# Reshaping an antibody against primosomal replication protein N

The antibody in this study covers a surface of primosomal replication protein N made from a loop, the strands that follow it and one face of a helix. Charged side chains dot this surface, mixed with hydrophobic ones and stretches of exposed backbone. The structures and binding effects described here may be plausible, but all are computed, not measured.

Target: MNQRNHFLVEGHLLITDTVRHTPAGIAMIEGWIIHQSEQGEAGLQRKIDCEMPFVALGEICEKLLKTPSKQNIKCKGFLAARSSKYRQSMVLHITAFEYLN

Starting antibody variable domains: VH: DVQLQESGPSLVKPSQTLSLTCSVTGDSITNGSWSWIRKFPGNRLEYMGYVYYDGDTEYNPSLKSRISITRDTSKNQYYLDLNSVTTEDTATYYCANGIGRYWGQGTLVTVSA VL: DIVLTQSPATLSVTPGNSVSLSCRASQSVYQLFHWYQQKSHESPRLLIKYADTLESGIPSRFSGSGSGTDFTLSINSVETEDFGMYFCQQFLLAPSTFGGGTKLEIK

Structure prediction before any mutation:
Amino acid sequence: MNQRNHFLVEGHLLITDTVRHTPAGIAMIEGWIIHQSEQGEAGLQRKIDCEMPFVALGEICEKLLKTPSKQNIKCKGFLAARSSKYRQSMVLHITAFEYLN
Amino acid sequence: DVQLQESGPSLVKPSQTLSLTCSVTGDSITNGSWSWIRKFPGNRLEYMGYVYYDGDTEYNPSLKSRISITRDTSKNQYYLDLNSVTTEDTATYYCANGIGRYWGQGTLVTVSA
Amino acid sequence: DIVLTQSPATLSVTPGNSVSLSCRASQSVYQLFHWYQQKSHESPRLLIKYADTLESGIPSRFSGSGSGTDFTLSINSVETEDFGMYFCQQFLLAPSTFGGGTKLEIK
């Protein structure tokens, strides 16, 4: 049985300048999604202003690296732990994105 | 403005360890990544490795048994150690930031008996 | 390792003429690829990032094109300050590798 793990978030990216590589040698980039929204929760409107860590692997890296600064994008992917050692430290794996206006 | 400068000996004897320092000003070495590249006689460039903002390293496999890149964040410096050098390690050594926008001036290291 | 083959090894040009430099990768690197210039007694200078994006502060006579395995650096109307070495770099797969360089010299 495979549990669902789908995330959708909008924002713009702060990407580190360096392409890293996994142990298998696959290109990997990382950074933060800069997110601002207003959300209803428990009868209250709450301003959300946060920086969400992300990684992206493989071919999608070139497209993300060429994204203009401050370009608002819609990111799709899944959440995973940063490592087996730090299982409570989450990072978004971006698997697809599109520009927003 | 970001500046990098290499320092260390210009002459090293075979079988010794080549040790270089890169001093960084204008940015913290805990931002981004920081690399060592060398240029051999004949204009061949070789990417040696780098240290990431979190302290992890990635090395060229051809050097992995001999290379160590370390840093001292309090001095804003990072270091290259290359063990067991031979005359084939004679090159100009550069430090650079991850994207390669900022480079040191380079330092020629000659390995000779 | 991904091998980058630059051609020609030397390119002689009269200032004012336009030139193109080639870099071919042994396998696709998509656009995870940079171009550098290195003049005599200077450090390398980033010219074109991600195959086709001009680095800030680089004159607009420089441009890059290509994706996958075949890449081109173009210099429109070469100026005397452009003579020197040009290197390509891939960073799709570790270790990152450079081409052997193209020397641009005055004809």

Residues are numbered sequentially along each chain, rather than by an antibody convention. Binder residues are marked heavy-chain or light-chain, and all others belong to the target. At the start, the heavy chain mainly covers the region from Asp17 to His21, along with Glu30. The light chain shares Val19 and His21 and extends over the helix from Glu59 to Lys66. Each variant is compared with the working design, the best one so far.

1. Is the variant with light-chain Gln31→Ser and Leu93→Gln worse at binding than the starting design? Prediction: yes, worse. In CDR-L1, light-chain Gln31 rests against Glu62, hydrogen-bonds to it through the backbone and also bonds to Lys66. Light-chain Leu93, in CDR-L3, only grazes His21 and Gly25. The variant cannot be placed reliably on the target, so its contacts are unknown, and neither mutation can be blamed alone. The starting design stays.

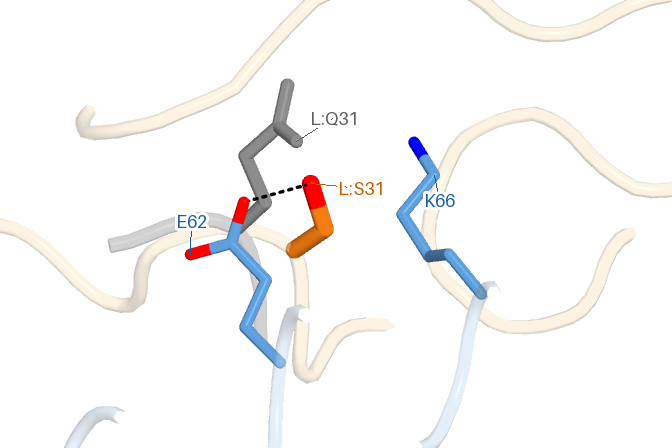
Light-chain Gln31→Ser beside target Glu62 and Lys66, with the old side chain in gray, the new one in orange and target residues in blue. These views use one predicted model apiece and draw its polar contacts as dashes; the description keeps to bonds found in a majority of the models.

2. Good or bad for binding: light-chain Gln31→Leu alone? Prediction: bad. Leucine is about as bulky as glutamine but cannot replace its hydrogen bond to Lys66. With no dependable model of this complex, we can only infer that a branched, greasy side chain fits poorly beside Glu62 and Lys66. The mutation is dropped.

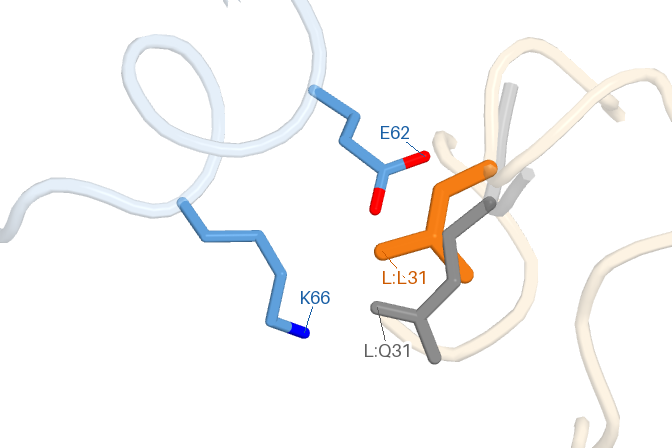
Light-chain Gln31→Leu with target Glu62 and Lys66.

3. Hypothetically, would light-chain Gln31→Gly make binding worse or better? Prediction: better. The backbone hydrogen bond to Glu62 survives, while the Lys66 bond disappears and both this residue and light-chain Tyr30 stop packing against Glu62. Those losses do not explain a gain. Glycine may relieve crowding or let the loop adopt a more comfortable shape against the helix. This variant becomes the working design.

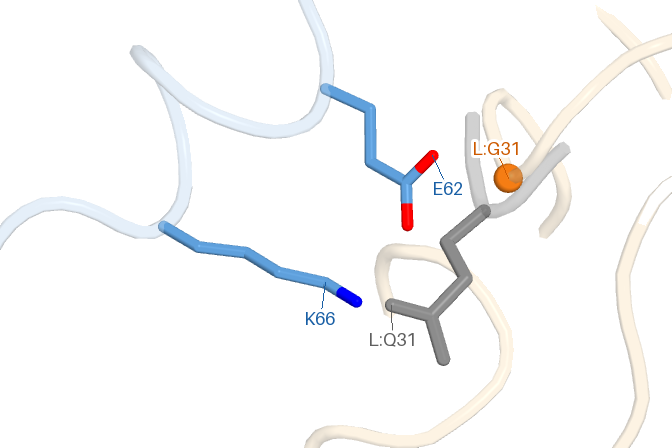
Light-chain Gln31→Gly with target Glu62 and Lys66.

4. Is the light-chain Asp52→Ser variant worse at binding than the working design? Prediction: no, they're comparable. This CDR-L2 position trades a salt bridge with Lys66 for a hydrogen bond to the same residue. Farther off, heavy-chain Tyr53 leaves Thr16 and bonds to Arg20. A neutral polar partner seems to be enough for the lysine, but with no gain, the aspartate stays.

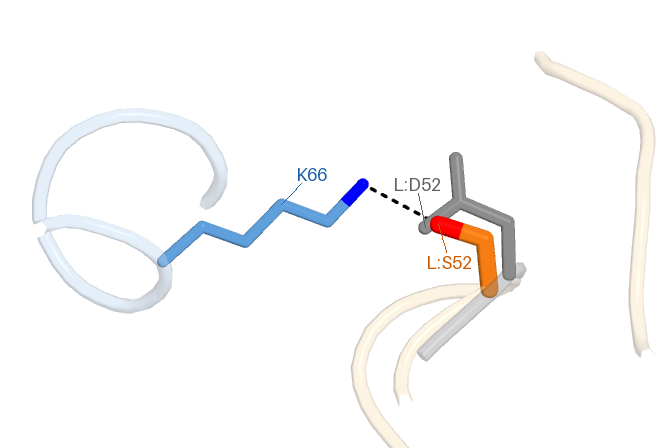
Light-chain Asp52→Ser with target Lys66.

5. Good or bad for binding: light-chain Leu92→Ile? Prediction: neither good nor bad. Both residues lie against Gly58 and form a backbone-to-backbone hydrogen bond joining CDR-L3 to Ala27. Moving the branch point of the side chain apparently matters little here, although heavy-chain Tyr53 again loses touch with Thr16. The working design is unchanged.

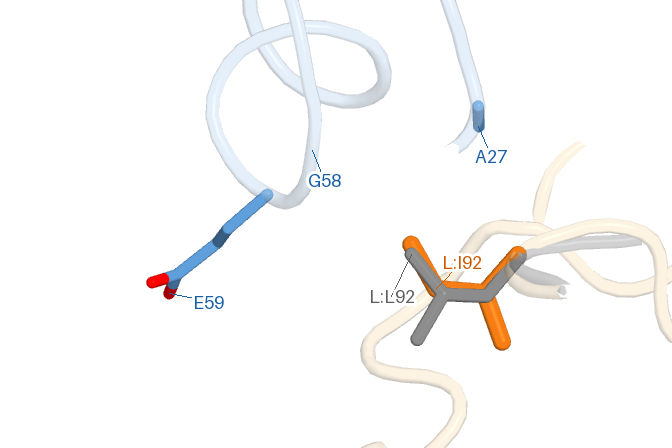
Light-chain Leu92→Ile with target Ala27, Gly58 and Glu59.

6. Would light-chain Leu32→Tyr, hypothetically, make binding worse or better? Prediction: much worse. The leucine, in CDR-L1, nestles against Cys61 and Glu62 on the helix. With tyrosine, no trustworthy binding arrangement emerges. A likely reason is that the long, rigid ring and its hydroxyl do not fit a space suited to a compact hydrophobic group. Leucine is kept.

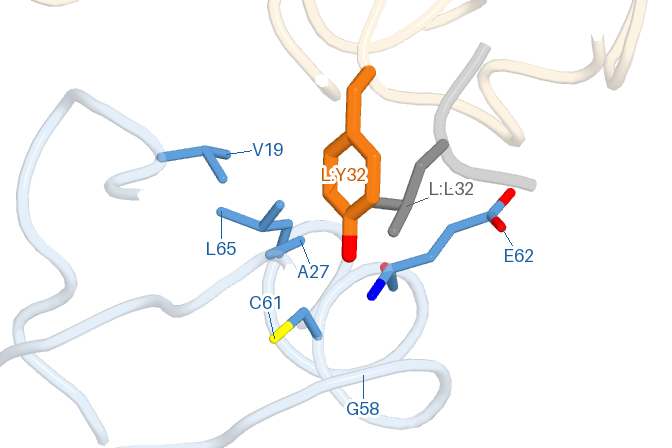
Light-chain Leu32→Tyr among target Val19, Ala27, Gly58, Cys61, Glu62 and Leu65.

7. Is the variant with light-chain Gly31→Thr and Phe91→Ile worse at binding than the working design? Prediction: yes, far worse. Before the change, the glycine bonds to Glu62, while the CDR-L3 phenylalanine covers Val19 and bonds to His21 through its backbone. Afterward, the antibody's position is uncertain. Threonine could crowd the helix, and isoleucine could cover Val19 less well than a ring, but their effects cannot be separated. Neither is retained.

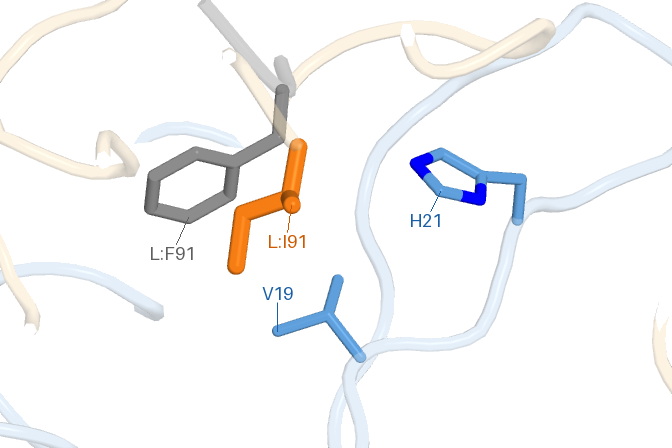
Light-chain Phe91→Ile with target Val19 and His21.

8. Good or bad for binding: light-chain Leu32→Asn? Prediction: very bad. Asparagine roughly resembles leucine in shape, but brings a polar amide to the spot against Cys61 and Glu62. Again the model gives no reliable placement. Taken with the tyrosine result, this suggests that the site needs both modest size and hydrophobic character. Leucine stays.

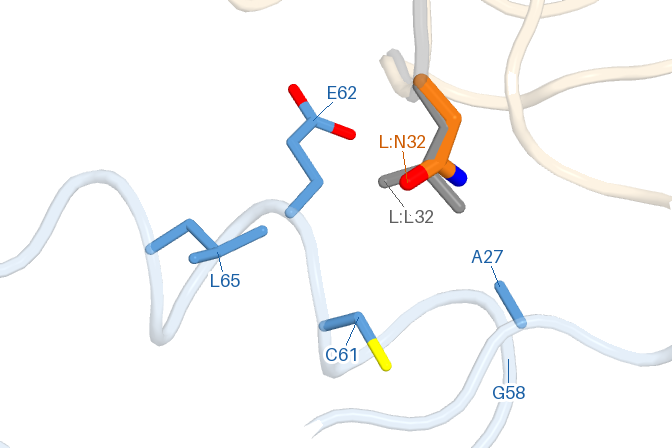
Light-chain Leu32→Asn, overlaid on the earlier design's pose, with target Ala27, Gly58, Cys61, Glu62 and Leu65.

9. Hypothetically, would light-chain Asp52→Lys make binding worse or better? Prediction: worse. The salt bridge to Lys66 vanishes, and the new lysine finds no lasting partner on the target. Light-chain Tyr50 also loses its backbone hydrogen bond to Lys66. Aspartate and serine can both accept a hydrogen bond from that residue, whereas another positive charge probably repels it. The mutation is set aside.

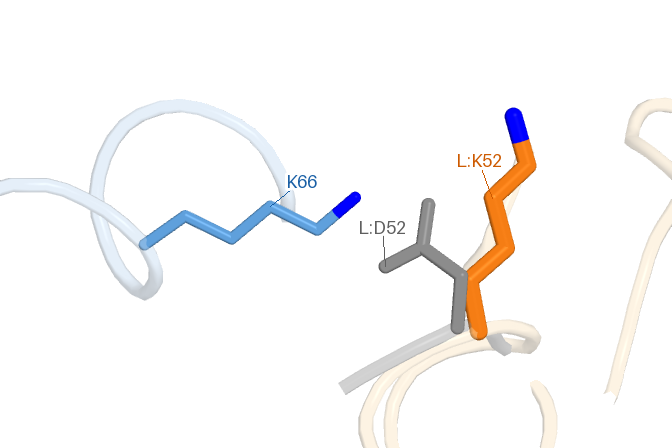
Light-chain Asp52→Lys with target Lys66.

10. Is the light-chain Ala94→Thr variant worse at binding than the working design? Prediction: no, about the same. Alanine at this CDR-L3 position touches His21 and pairs its backbone with that of Gly25. Threonine keeps these interactions and adds packing against Gly25. There seems to be room for a slightly larger side chain but little reward, so alanine remains.

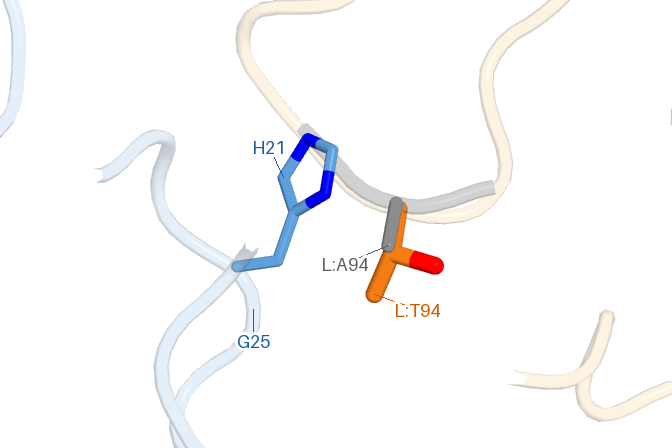
Light-chain Ala94→Thr with target His21 and Gly25.

11. Good or bad for binding: heavy-chain Asp54→Gly? Prediction: bad. This CDR-H2 aspartate forms a salt bridge with Arg20, and glycine makes no steady contact in its place. The neighbors rearrange too: heavy-chain Tyr50 and Tyr52 take over hydrogen bonding at His21 from heavy-chain Glu58, and heavy-chain Tyr53 slips off Thr16. The new bonds apparently fail to compensate for the lost charge pair and a more flexible loop. The aspartate is kept.

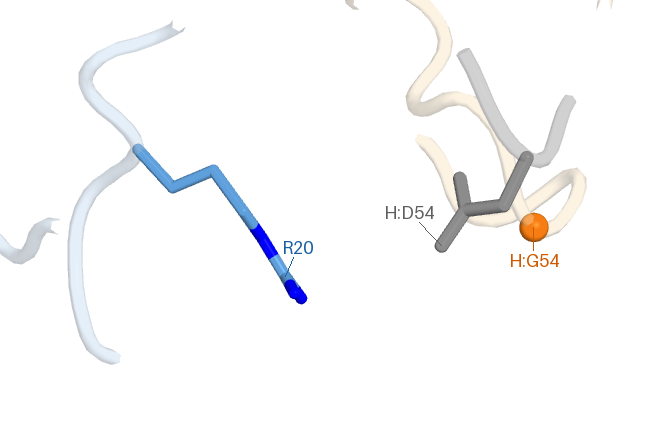
Heavy-chain Asp54→Gly with target Arg20.

12. Would light-chain Leu92→Phe, hypothetically, make binding worse or better? Prediction: better. Phenylalanine preserves the backbone bond with Ala27 and the contact with Gly58, and it also reaches Ile26. Where isoleucine only rearranged the same bulk, the broader ring plausibly covers more nonpolar surface. The mutation joins the working design.

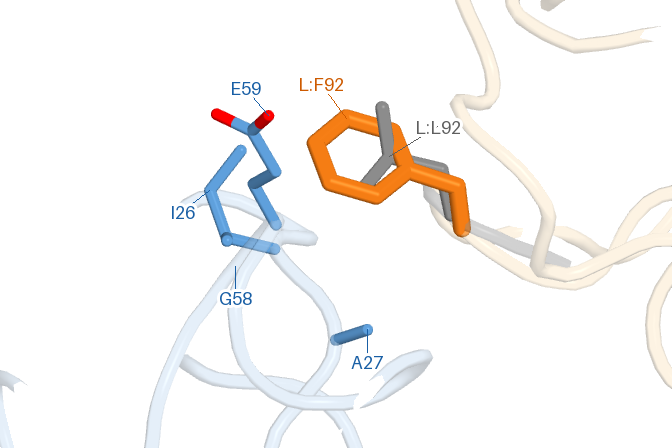
Light-chain Leu92→Phe with target Ile26, Ala27, Gly58 and Glu59.

13. Is the heavy-chain Tyr52→Leu variant worse at binding than the working design? Prediction: yes, worse. The CDR-H2 tyrosine lies across Thr18 and Arg20, but leucine reaches only Arg20. Flat aromatic rings pack well along arginine side chains, and the smaller replacement probably leaves too much of this patch uncovered. The mutation is not kept.

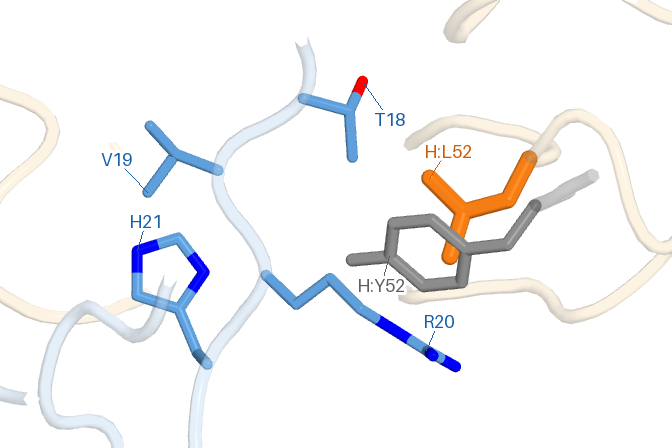
Heavy-chain Tyr52→Leu with target Thr18, Val19, Arg20 and His21.

14. Good or bad for binding: heavy-chain Tyr53→Met together with Glu58→Gln? Prediction: good. Both sit in CDR-H2. Methionine retains the tyrosine's packing on Thr16 but gives up its hydrogen bond to Glu30. The glutamate had packed against His21 and bonded to its side chain and backbone, while glutamine merely brushes His21 and Thr22. Heavy-chain Tyr50 now supplies those bonds and settles against Arg20. This rearrangement may help, as may shedding a negative charge, but neither mutation can take the credit alone. Both are carried forward.

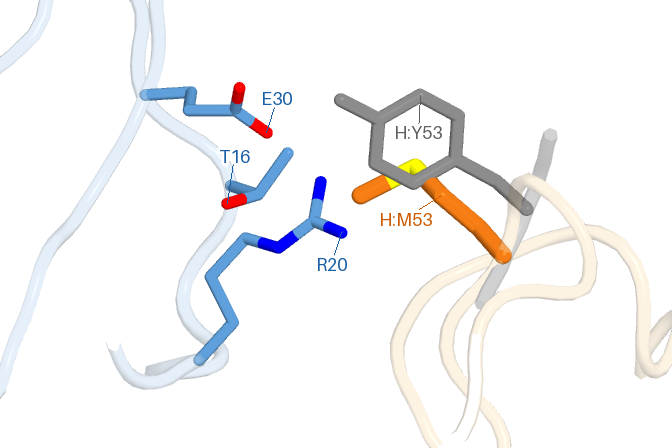
Heavy-chain Tyr53→Met with target Thr16, Arg20 and Glu30.

15. Hypothetically, would heavy-chain Tyr52→Trp make binding worse or better? Prediction: better. In the current working design, the tyrosine packs against Arg20 and hydrogen-bonds to Glu30. Tryptophan loses that bond but spreads over Thr16, Thr18, Val19 and Arg20. Elsewhere, heavy-chain Arg101 gains a salt bridge with Asp17, light-chain Leu32 meets Val19 and light-chain Phe91 meets Leu65, though light-chain Phe92 leaves Ile26. The progression from leucine to tyrosine to tryptophan suggests that this patch rewards broad, flat coverage. Tryptophan enters the working design.

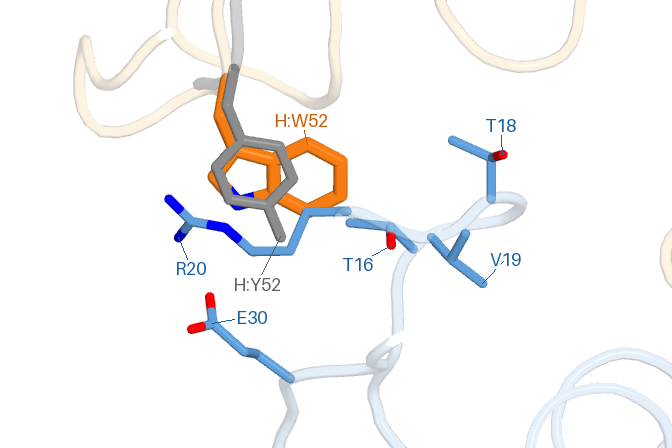
Heavy-chain Tyr52→Trp with target Thr16, Thr18, Val19, Arg20 and Glu30.

16. Is the light-chain Gly31→Ile variant worse at binding than the working design? Prediction: yes, worse. Isoleucine packs against Glu62, Leu65 and Lys66, but the backbone bond to Glu62 is gone. Light-chain Leu32 loses Cys61 and Glu62, and light-chain Tyr50 stops packing on Lys66. New contacts from light-chain Tyr30 to Glu62 and heavy-chain Trp52 to Glu30 evidently do not make up for this. The added bulk seems to prop its neighbors away from the helix, so glycine stays.

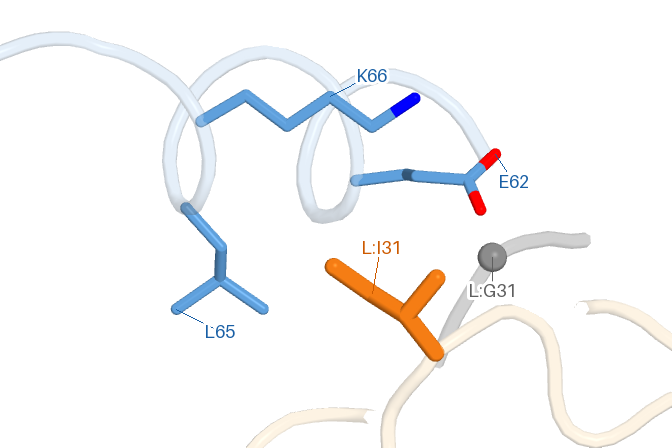
Light-chain Gly31→Ile with target Glu62, Leu65 and Lys66.

The best design overall is variant 15, which carries light-chain Gln31→Gly and Leu92→Phe along with heavy-chain Tyr52→Trp, Tyr53→Met and Glu58→Gln. It is predicted to bind far better than the starting antibody, and its interface is modelled with confidence.

Final design: VH: DVQLQESGPSLVKPSQTLSLTCSVTGDSITNGSWSWIRKFPGNRLEYMGYVWMDGDTQYNPSLKSRISITRDTSKNQYYLDLNSVTTEDTATYYCANGIGRYWGQGTLVTVSA VL: DIVLTQSPATLSVTPGNSVSLSCRASQSVYGLFHWYQQKSHESPRLLIKYADTLESGIPSRFSGSGSGTDFTLSINSVETEDFGMYFCQQFFLAPSTFGGGTKLEIK

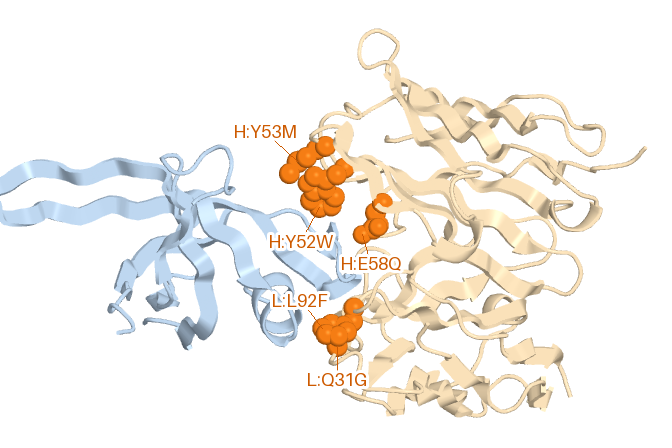
The whole final complex, with the target in pale blue, the binder in pale orange and side chains that differ from the start as orange spheres.

## What this target wants

Over the stretch from Thr16 to Arg20, the predictions favor a large aromatic side chain at heavy-chain position 52, with tryptophan the best of those tried. They also favor keeping heavy-chain Asp54 paired with Arg20, even though it ends up near the like-charged Glu30. Heavy-chain Asp56 and Arg101 add salt bridges to Arg20 and Asp17, and heavy-chain Tyr50 bonds to His21, though these three were never varied. Heavy-chain Met53 and Gln58 are favored as a pair.

Along the strands, light-chain positions 91, 92 and 94 make backbone hydrogen bonds to His21, Ala27 and Gly25. The predictions favor phenylalanine at 92 and accept alanine or threonine at 94. Light-chain Phe91 covers Val19 and Leu65 and is prudent to keep, although it was never changed on its own.

Against the helix, the predictions favor glycine at light-chain position 31, a compact hydrophobic leucine at 32, and aspartate or serine at 52 to meet Lys66. They argue against branched bulk at light-chain position 31, a large ring or polar amide at 32, and a positive charge facing Lys66. On the heavy chain, they argue against shrinking position 52 or stripping the side chain from 54.